# Tuning a helical minibinder against a Lysobacter DUF4426 protein

The target was a DUF4426 domain-containing protein from an unclassified Lysobacter, possibly a single domain of it: MKTLKTRIALASLCVMTACSGNSAPDQKVRPATTAQASLQTLTSHVNGKTFILSATPTHALQPGIARQYGIEQRDDTTMVLVSVTDASGNAIDPGTAQVTVSAGIVPATPTEIAMKPIQVEGFANLVGIVTAKPPVKLNIQMMVQDGAAQTSQSFTRDVLPR

The starting binder had 76 residues: NSSSAALIREMLQQLATMFHILITRLQTKGFDDDDDDDDDDDDDDDEDDDERWRRRMRRARRRYKRLVERVRRAAQ

Predicted starting complex, target first:
């Protein structure tokens, strides 16, 4: 196993965690690069399903997409998107499990946000809105319960002004 | 064998993550669709922006499904 030196230069941070990557290479200070290099996602695996969450400022959405989701684009809101695939790789309705998303401004404790189902072109997702005026660091947590199995993951997301 | 099954599962998980990222990029301003190689088939100059993004999402979903099927076939 040695793919680590592929360098984050590939910019597929979520895909290329294989950079195992802390192998020093880049002892350059990288915190801003990491925050900017790629879309950061949360991923949880529960009962063979894969739950993936990302967060996008609503002002960055294509206007037609915002209309399709029924989202008002604002400088102080961020859309949280959750998708789910089953063990065979099929996209499935996330509503078959209990997905709870919480968000807050670091360092406050995250609180649950409302998530609603949205379907566009047969792709079923959960969508939620976080209100926080940039610049801001958000802590976003996803808890998934599917029968007896439960996981919880979190990340922080820097949101920059428009 | 079980080693191969674990590898296939990991590949499918990575494809799912890549698909989510692709969809999110397609929804974001400033994404240039330099991957217009599919436009030759059913581009329509009268297509409005909403129809274009729906078409691109359908294409992305079809492409993802094809990749998933290839991974599953390779596991046999």
């Amino acid at each position: 196993m040695k793919t680590l030196k592929t360098r984050i230069a590939l910019a597929s941070l979520c895909v290329m965690t294989a950079c195992s990557g802390n192998s020093a290479p880049d002892q350059k200070v990288r915190p801003a690069t990491t925050a900017q290099a790629s879309l950061q996602t949360l991923t949880s695996h529960v009962n063979g399903k894969t739950f993936i969450l990302s967060a996008t400022p609503t002002h960055a959405l294509q206007p037609g997409i915002a209309r399709q989701y029924g989202i008002e684009q604002r400088d102080d809101t961020t859309m949280v998107l959750v998708s789910v695939t089953d063990a065979s790789g099929n996209a499935i309705d996330p509503g078959t499990a209990q997905v709870t998303v919480s968000a807050g401004i670091v360092p406050a404790t995250p609180t649950e946000i409302a998530m609603k189902p949205i379907q566009v072109e047969g792709f079923a997702n959960l969508v939620g809105i976080v209100t926080a005026k940039p610049p801001v660091k958000l802590n976003i947590q996803m808890m998934v319960q599917d029968g007896a199995a439960q996981t919880s993951q979190s990340f922080t997301r820097d949101v920059l002004p428009r | 064998n079980s080693s191969s099954a674990a590898l296939i599962r990991e590949m499918l998980q990575q494809l799912a993550t890549m698909f989510h990222i692709l969809i999110t990029r397609l929804q974001t301003k400033g994404f240039d669709d330099d991957d217009d190689d599919d436009d030759d088939d059913d581009d329509d100059d009268d297509e409005d922006d909403d129809e274009r993004w729906r078409r691109r999402m359908r294409r992305a979903r079809r492409r993802y499904k094809r990749l998933v099927e290839r991974v599953r076939r390779a596991a046999q």

The site centred on the target's strands, including I52, S54, L81 and S83. Beside them lay a largely helical stretch from H59 to Y69, a patch formed by V120, E121 and F123, and a loop carrying S88 and G89. The binder's first helix lay across the strands, while its second reached the patch and the loop.

All structures and binding effects here came from computer modelling, and none was measured. Each candidate carried substitutions in the best binder so far, called the template.

## 1. Positions 21, 23 and 26

The first candidate changed I to Q at position 21, I to F at position 23 and L to V at position 26, all in the first helix. I21 had rested on target L39 and T41, I23 had no stable partner, and L26 grazed target Q62.

The variant was predicted to keep the template's affinity, so it was not adopted. Q21 kept the same neighbours and F23 reached target V120, with a shift in pose but no net benefit.

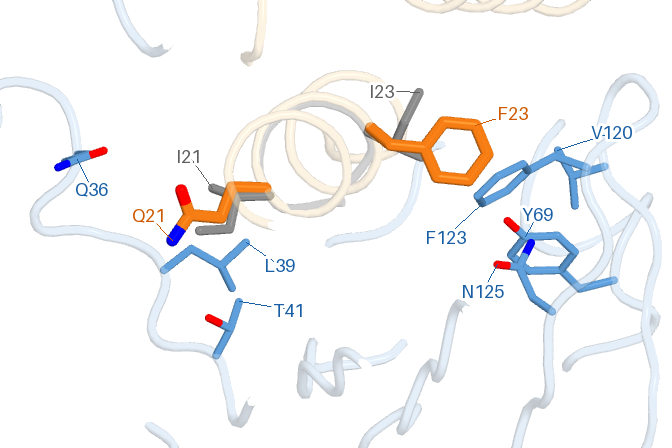
I to Q at position 21 and I to F at position 23 near target L39, T41 and V120, with the old binder overlaid on the new pose (old side chains gray, new ones orange, target residues blue). These views use one predicted model apiece and draw its polar contacts as dashes; the text follows the consensus of the predictions, so the two can differ.

## 2. Positions 27, 30 and 72

Next came Q to R at position 27, G to K at position 30 and R to I at position 72. Q27, ending the first helix, lay against target I65 and Y69. Loop residue G30 had no lasting contact, and R72 in the second helix touched target S88.

With these applied, predicted binding fell sharply, and no reliable pose emerged. Placing a charge against hydrophobic target I65 may have been costly, but the effects could not be separated.

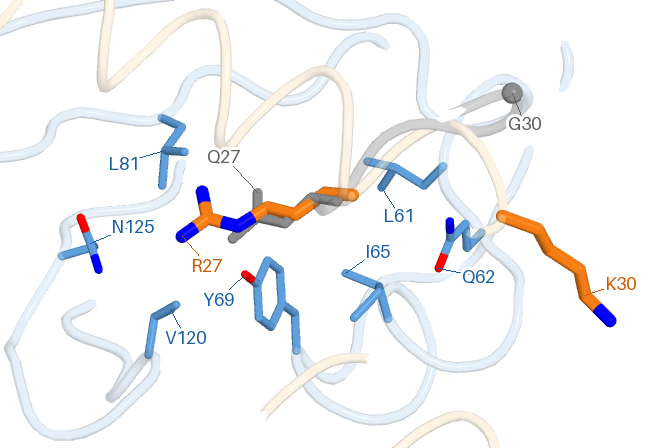
Q to R at position 27 and G to K at position 30, with target Q62, I65 and Y69.

## 3. Positions 20, 27 and 28

This candidate combined H to T at position 20, Q to M at position 27 and T to S at position 28. H20 had nestled among target I52, L53, L81 and V82, hydrogen bonding to S54 and S83. Q27 touched target I65 and Y69, and T28 touched target A60.

The takeaway was a large deterioration in modelled binding, with no trustworthy pose. I suspect the loss of H20, since threonine is probably too short to reproduce the ring's packing and hydrogen bonds.

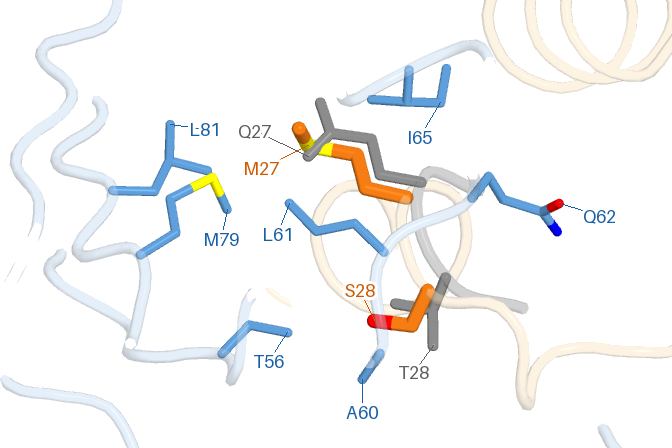
Q to M at position 27 and T to S at position 28, with target A60, Q62 and I65.

## 4. Positions 64 and 72

The second helix received Y to L at position 64 and R to H at position 72. Y64 had hydrogen bonded to the backbone of target G89, next to R72's contact with target S88.

The variant was predicted to lose much of its affinity and could not be placed confidently. Leucine lacks tyrosine's hydroxyl and histidine lacks arginine's reach, so either could have loosened the hold on this loop.

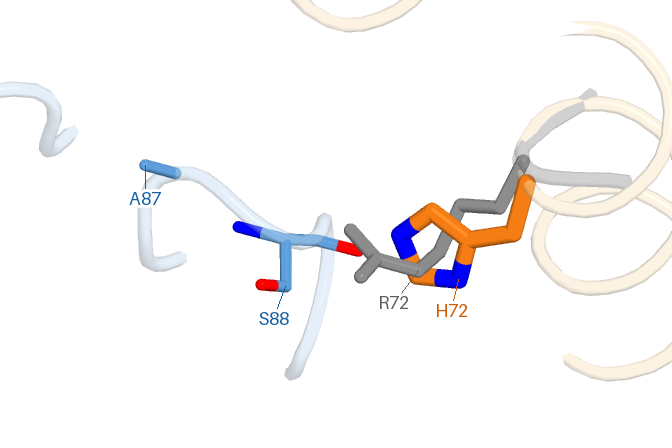
R to H at position 72 beside target A87 and S88, with the variant overlaid on the earlier pose.

## 5. Positions 13, 27 and 29

The substitutions were Q to R at position 13, Q to M at position 27 and K to E at position 29. Q13 had touched target H45, Q27 hydrogen bonded to target Y69, and K29 engaged target H59, A60 and L61 near positively charged R162.

With all three applied, computed binding stayed flat. R13 hydrogen bonded to target H45, and M27 traded the Y69 hydrogen bond for packing on target M79. E29 lost lysine's contacts, and binder D50 lost its salt bridge to target R67. Gains and losses may have cancelled.

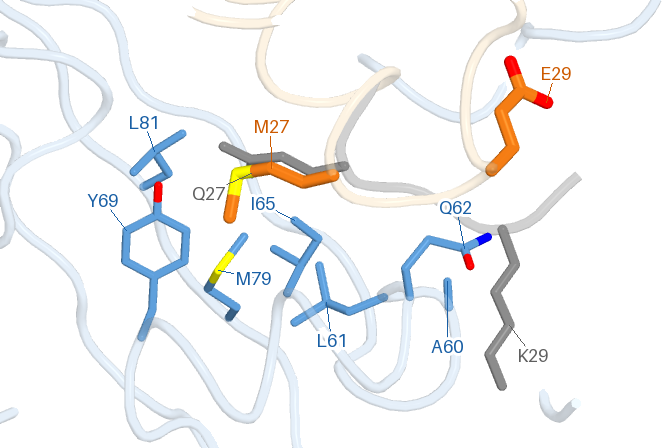
Q to M at position 27 and K to E at position 29, with target A60, Y69 and M79.

## 6. Positions 18 and 23

This candidate changed M to A at position 18 and I to Y at position 23. Neither original residue had a consistent target partner.

The upshot was that predicted binding held steady. Y23 hydrogen bonded to the backbone of target V120 and leaned on F123, but these added contacts brought no evident advantage.

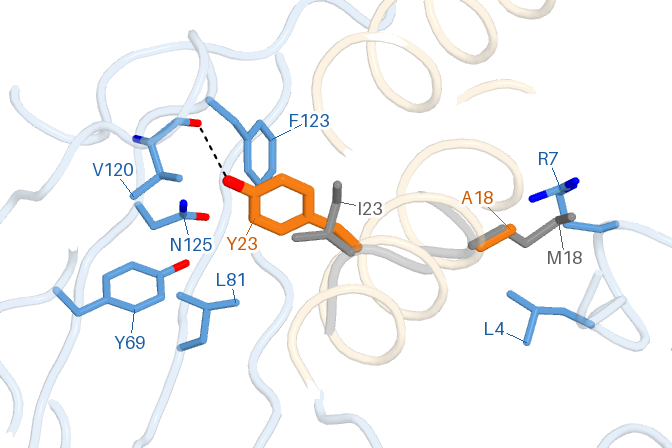
I to Y at position 23 and M to A at position 18, with target V120 and F123 and the old binder overlaid on the new pose.

## 7. Positions 24 and 27

Here T to V at position 24 accompanied Q to M at position 27. T24 had touched target L39 and hydrogen bonded to S54, while Q27 hydrogen bonded to target Y69.

The variant was predicted to gain affinity and became the template. V24 only brushed target S54, T56 and L81. M27 kept the backbone hydrogen bond with target Q62 and packed against I65, Y69 and M79, while binder H20 gained packing on target S54. Nonpolar side chains plausibly suited this greasy surface, although methionine had brought no net gain in candidate 5, so the credit belongs to the pair.

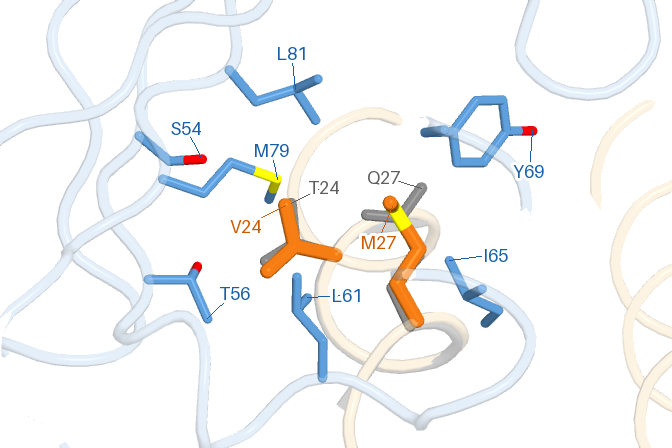
T to V at position 24 and Q to M at position 27, with target S54, I65, Y69 and M79.

## 8. Positions 49, 53 and 67

The second helix took D to E at position 49, W to F at position 53 and L to R at position 67. Only W53 had steady contacts, with target I65, Y69, V120 and E121.

With these applied, predicted binding went up, and all three were carried forward. E49 reached target Q62 and hydrogen bonded to the backbone of G64. F53 kept only target I65, and binder R67 had no stable partner. Glutamate's extra length may have outweighed the packing lost here and elsewhere, though it was not tested alone.

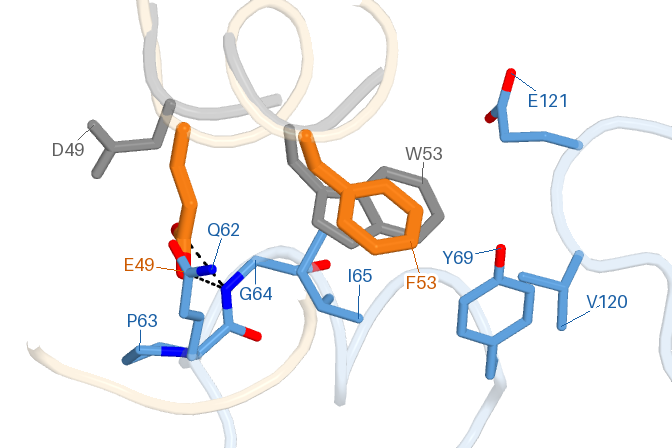
D to E at position 49 and W to F at position 53, with target Q62, G64 and I65.

## 9. Positions 13, 17 and 43

This candidate carried Q to R at position 13, T to I at position 17 and D to E at position 43. Q13 by now hydrogen bonded to target H45, T17 skimmed target T41, T43 and I52, and loop residue D43 had no regular contact.

The takeaway was unchanged modelled binding. R13 duplicated glutamine's contacts, and I17 settled against target T43 and I52 without apparent reward.

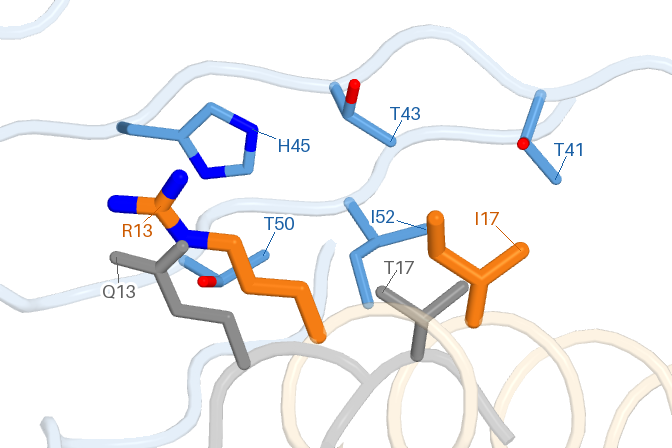
Q to R at position 13 and T to I at position 17, with target T43, H45 and I52.

## 10. Positions 21, 34 and 70

The substitutions were I to E at position 21, D to E at position 34 and R to A at position 70. Only I21 had consistently met the target, at L39 and T41.

The variant was expected to match the template's affinity. E21 kept both contacts, as glutamine had, suggesting that the side chain's carbon stem was enough.

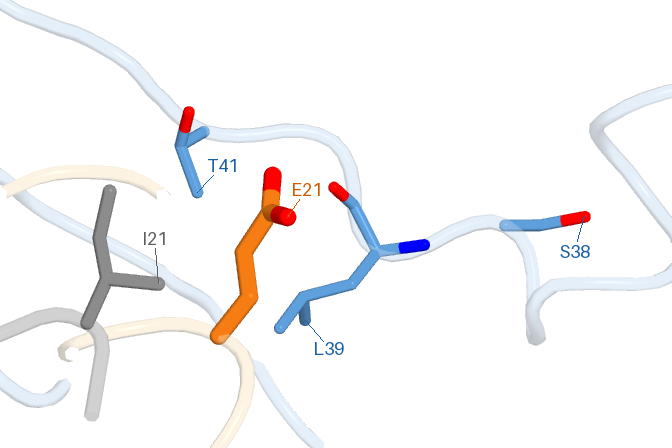
I to E at position 21 beside target L39 and T41.

## 11. Positions 13 and 28

Q to R at position 13 returned with T to L at position 28. The old residues had contacted target H45 and A60, respectively.

With both applied, predicted binding stayed level. L28 still rested on target A60 and added a backbone hydrogen bond to Q62, while binder M27 exchanged target Y69 for V120. That looked like an even trade.

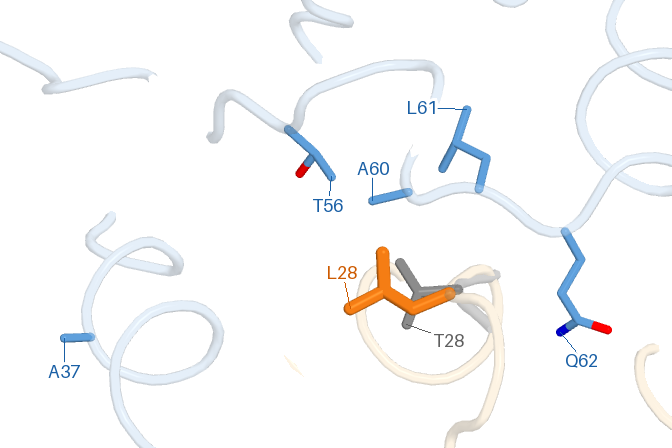
T to L at position 28, with target A60 and Q62.

## 12. Positions 21, 28 and 56

This candidate joined I to E at position 21, T to L at position 28 and R to L at position 56. I21 had touched target L39 and T41, T28 touched target A60, and R56 had no firm partner.

The result was that computed binding held steady. E21 and L28 repeated their earlier contacts and L56 stayed unengaged, so these positions appeared tolerant.

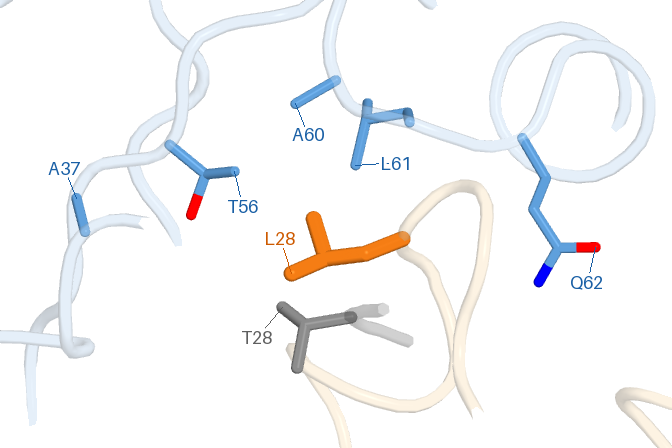
T to L at position 28 near target T56, A60 and Q62.

## 13. Positions 50 and 65

The second helix received D to E at position 50 and K to R at position 65. D50 had lightly touched target G64, I65 and Q68, and K65 grazed target F123.

The variant was predicted to retain the template's affinity. E50 packed against target G64, and R65 made no lasting contact. Preserving charge at the interface's edge probably changed little.

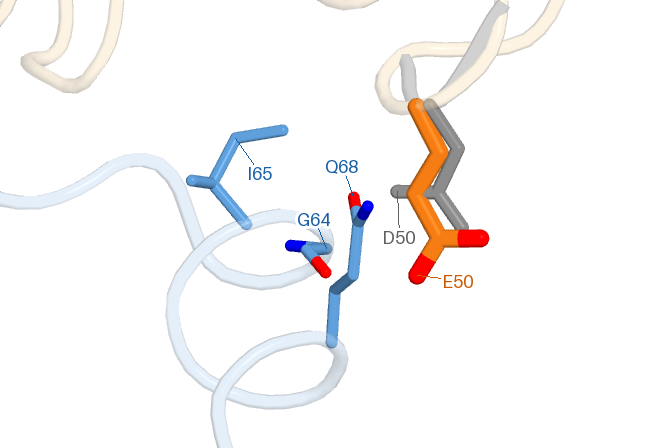
D to E at position 50 near target G64, I65 and Q68, with the old binder overlaid on the new pose.

## 14. Positions 24 and 53

Next were V to I at position 24 and F to L at position 53. In the template, V24 sat against target T56 and F53 against target I65.

With these applied, predicted binding went down. I24 contacted target L39 and L81 instead, and L53 moved to target Q62. Binder K29 lost its hydrogen bond to target H59, and binder E49 its packing on target Q62. Either change in shape could have unsettled this end of the interface.

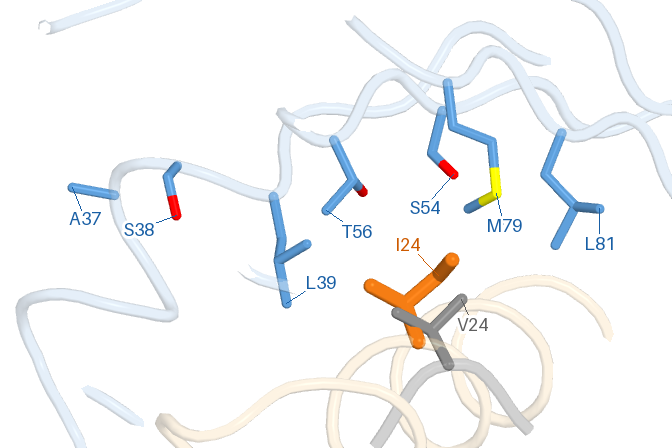
V to I at position 24, with target L39, T56 and L81.

## 15. Positions 24, 27 and 53

This candidate introduced hydroxyls through V to S at position 24, M to Y at position 27 and F to Y at position 53. Together, the old residues had covered target T56, I65 and Y69.

The takeaway was far weaker predicted binding. S24 hydrogen bonded to target S54, Y27 met target I65, M79 and L81, and Y53 met target I65 and V120. Binder E49 again lost its packing on target Q62. The contacts alone did not explain so large a drop, though burying polar groups may have contributed.

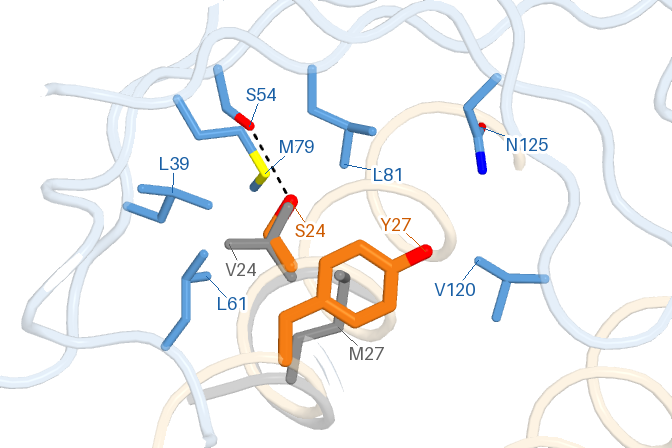
M to Y at position 27 and V to S at position 24, with target S54, M79 and L81.

## 16. Positions 2, 13 and 17

The first helix took S to N at position 2, Q to R at position 13 and T to I at position 17. S2 had no stable contact, Q13 bonded to target H45, and T17 skimmed the target's strands.

The variant was predicted to keep the template's affinity. R13 and I17 behaved as in candidate 9, and N2 found no partner.

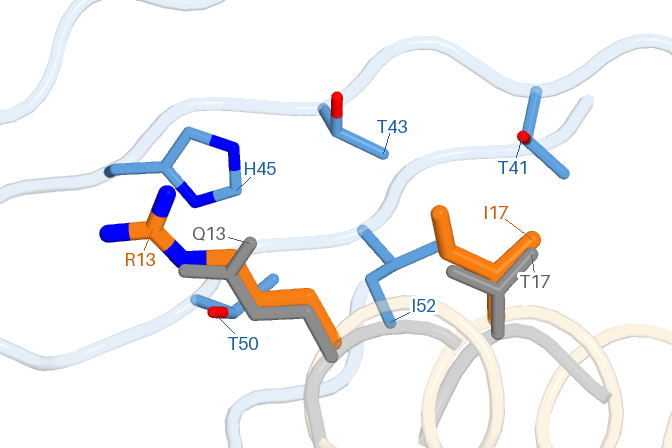
Q to R at position 13 and T to I at position 17 beside target T43, H45 and I52.

## 17. Positions 29 and 54

This candidate paired K to L at position 29 with R to W at position 54. K29 had engaged target H59, A60 and L61, and R54 lay against target E121.

With both applied, modelled binding dropped. L29 kept only the backbone hydrogen bond with target A60, W54 covered target V120 and E121, and binder E49 lost its packing on target Q62. Since candidate 5 had tolerated losing lysine, removing a positive charge beside target E121 may have mattered too.

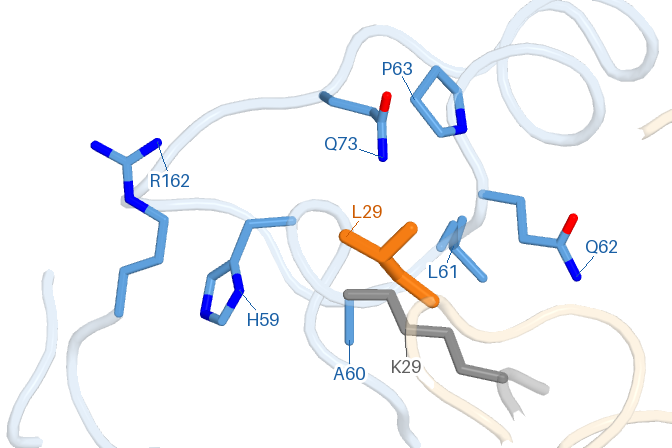
K to L at position 29, with target H59, A60, L61 and R162.

## The best design and what the target wants

Candidate 8 was the best overall, with a confidently modelled interface and far better predicted binding than the start. It carried T to V at position 24, Q to M at position 27, D to E at position 49, W to F at position 53 and L to R at position 67.

Its sequence was: NSSSAALIREMLQQLATMFHILIVRLMTKGFDDDDDDDDDDDDDDDEDEDERFRRRMRRARRRYKRRVERVRRAAQ

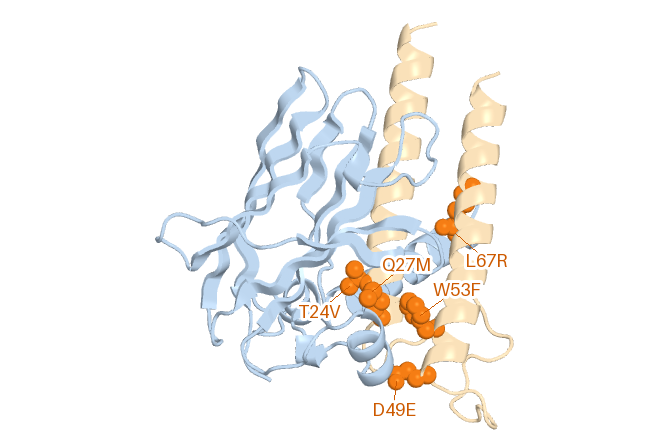
The final complex, with the target pale blue, the binder pale orange and side chains that differ from the start as orange spheres.

The predictions favored a binder with histidine at position 20, packing and hydrogen bonding on the target's strands. Around target T56, I65 and Y69, they favored a nonpolar set of small V24, flexible M27 and aromatic F53. Binder E49 supplied the reach to target Q62 and G64, and its packing on Q62 disappeared in every later candidate that fared worse. They also favored keeping binder K29 by target H59 and A60, R54 by target E121, and the long hydrogen bond donors Y64 and R72 at the target's S88 and G89 loop.

Binder positions 13, 17, 21 and 23 tolerated the substitutions tried, as did position 28 with leucine, but extra contacts there brought no predicted gain. The combinations to avoid were those that removed binder H20, Y64 or R72, put arginine or tyrosine at 27, replaced V24 and F53, or paired L29 with W54. Every candidate changed several residues, so these preferences for individual positions remain inferences.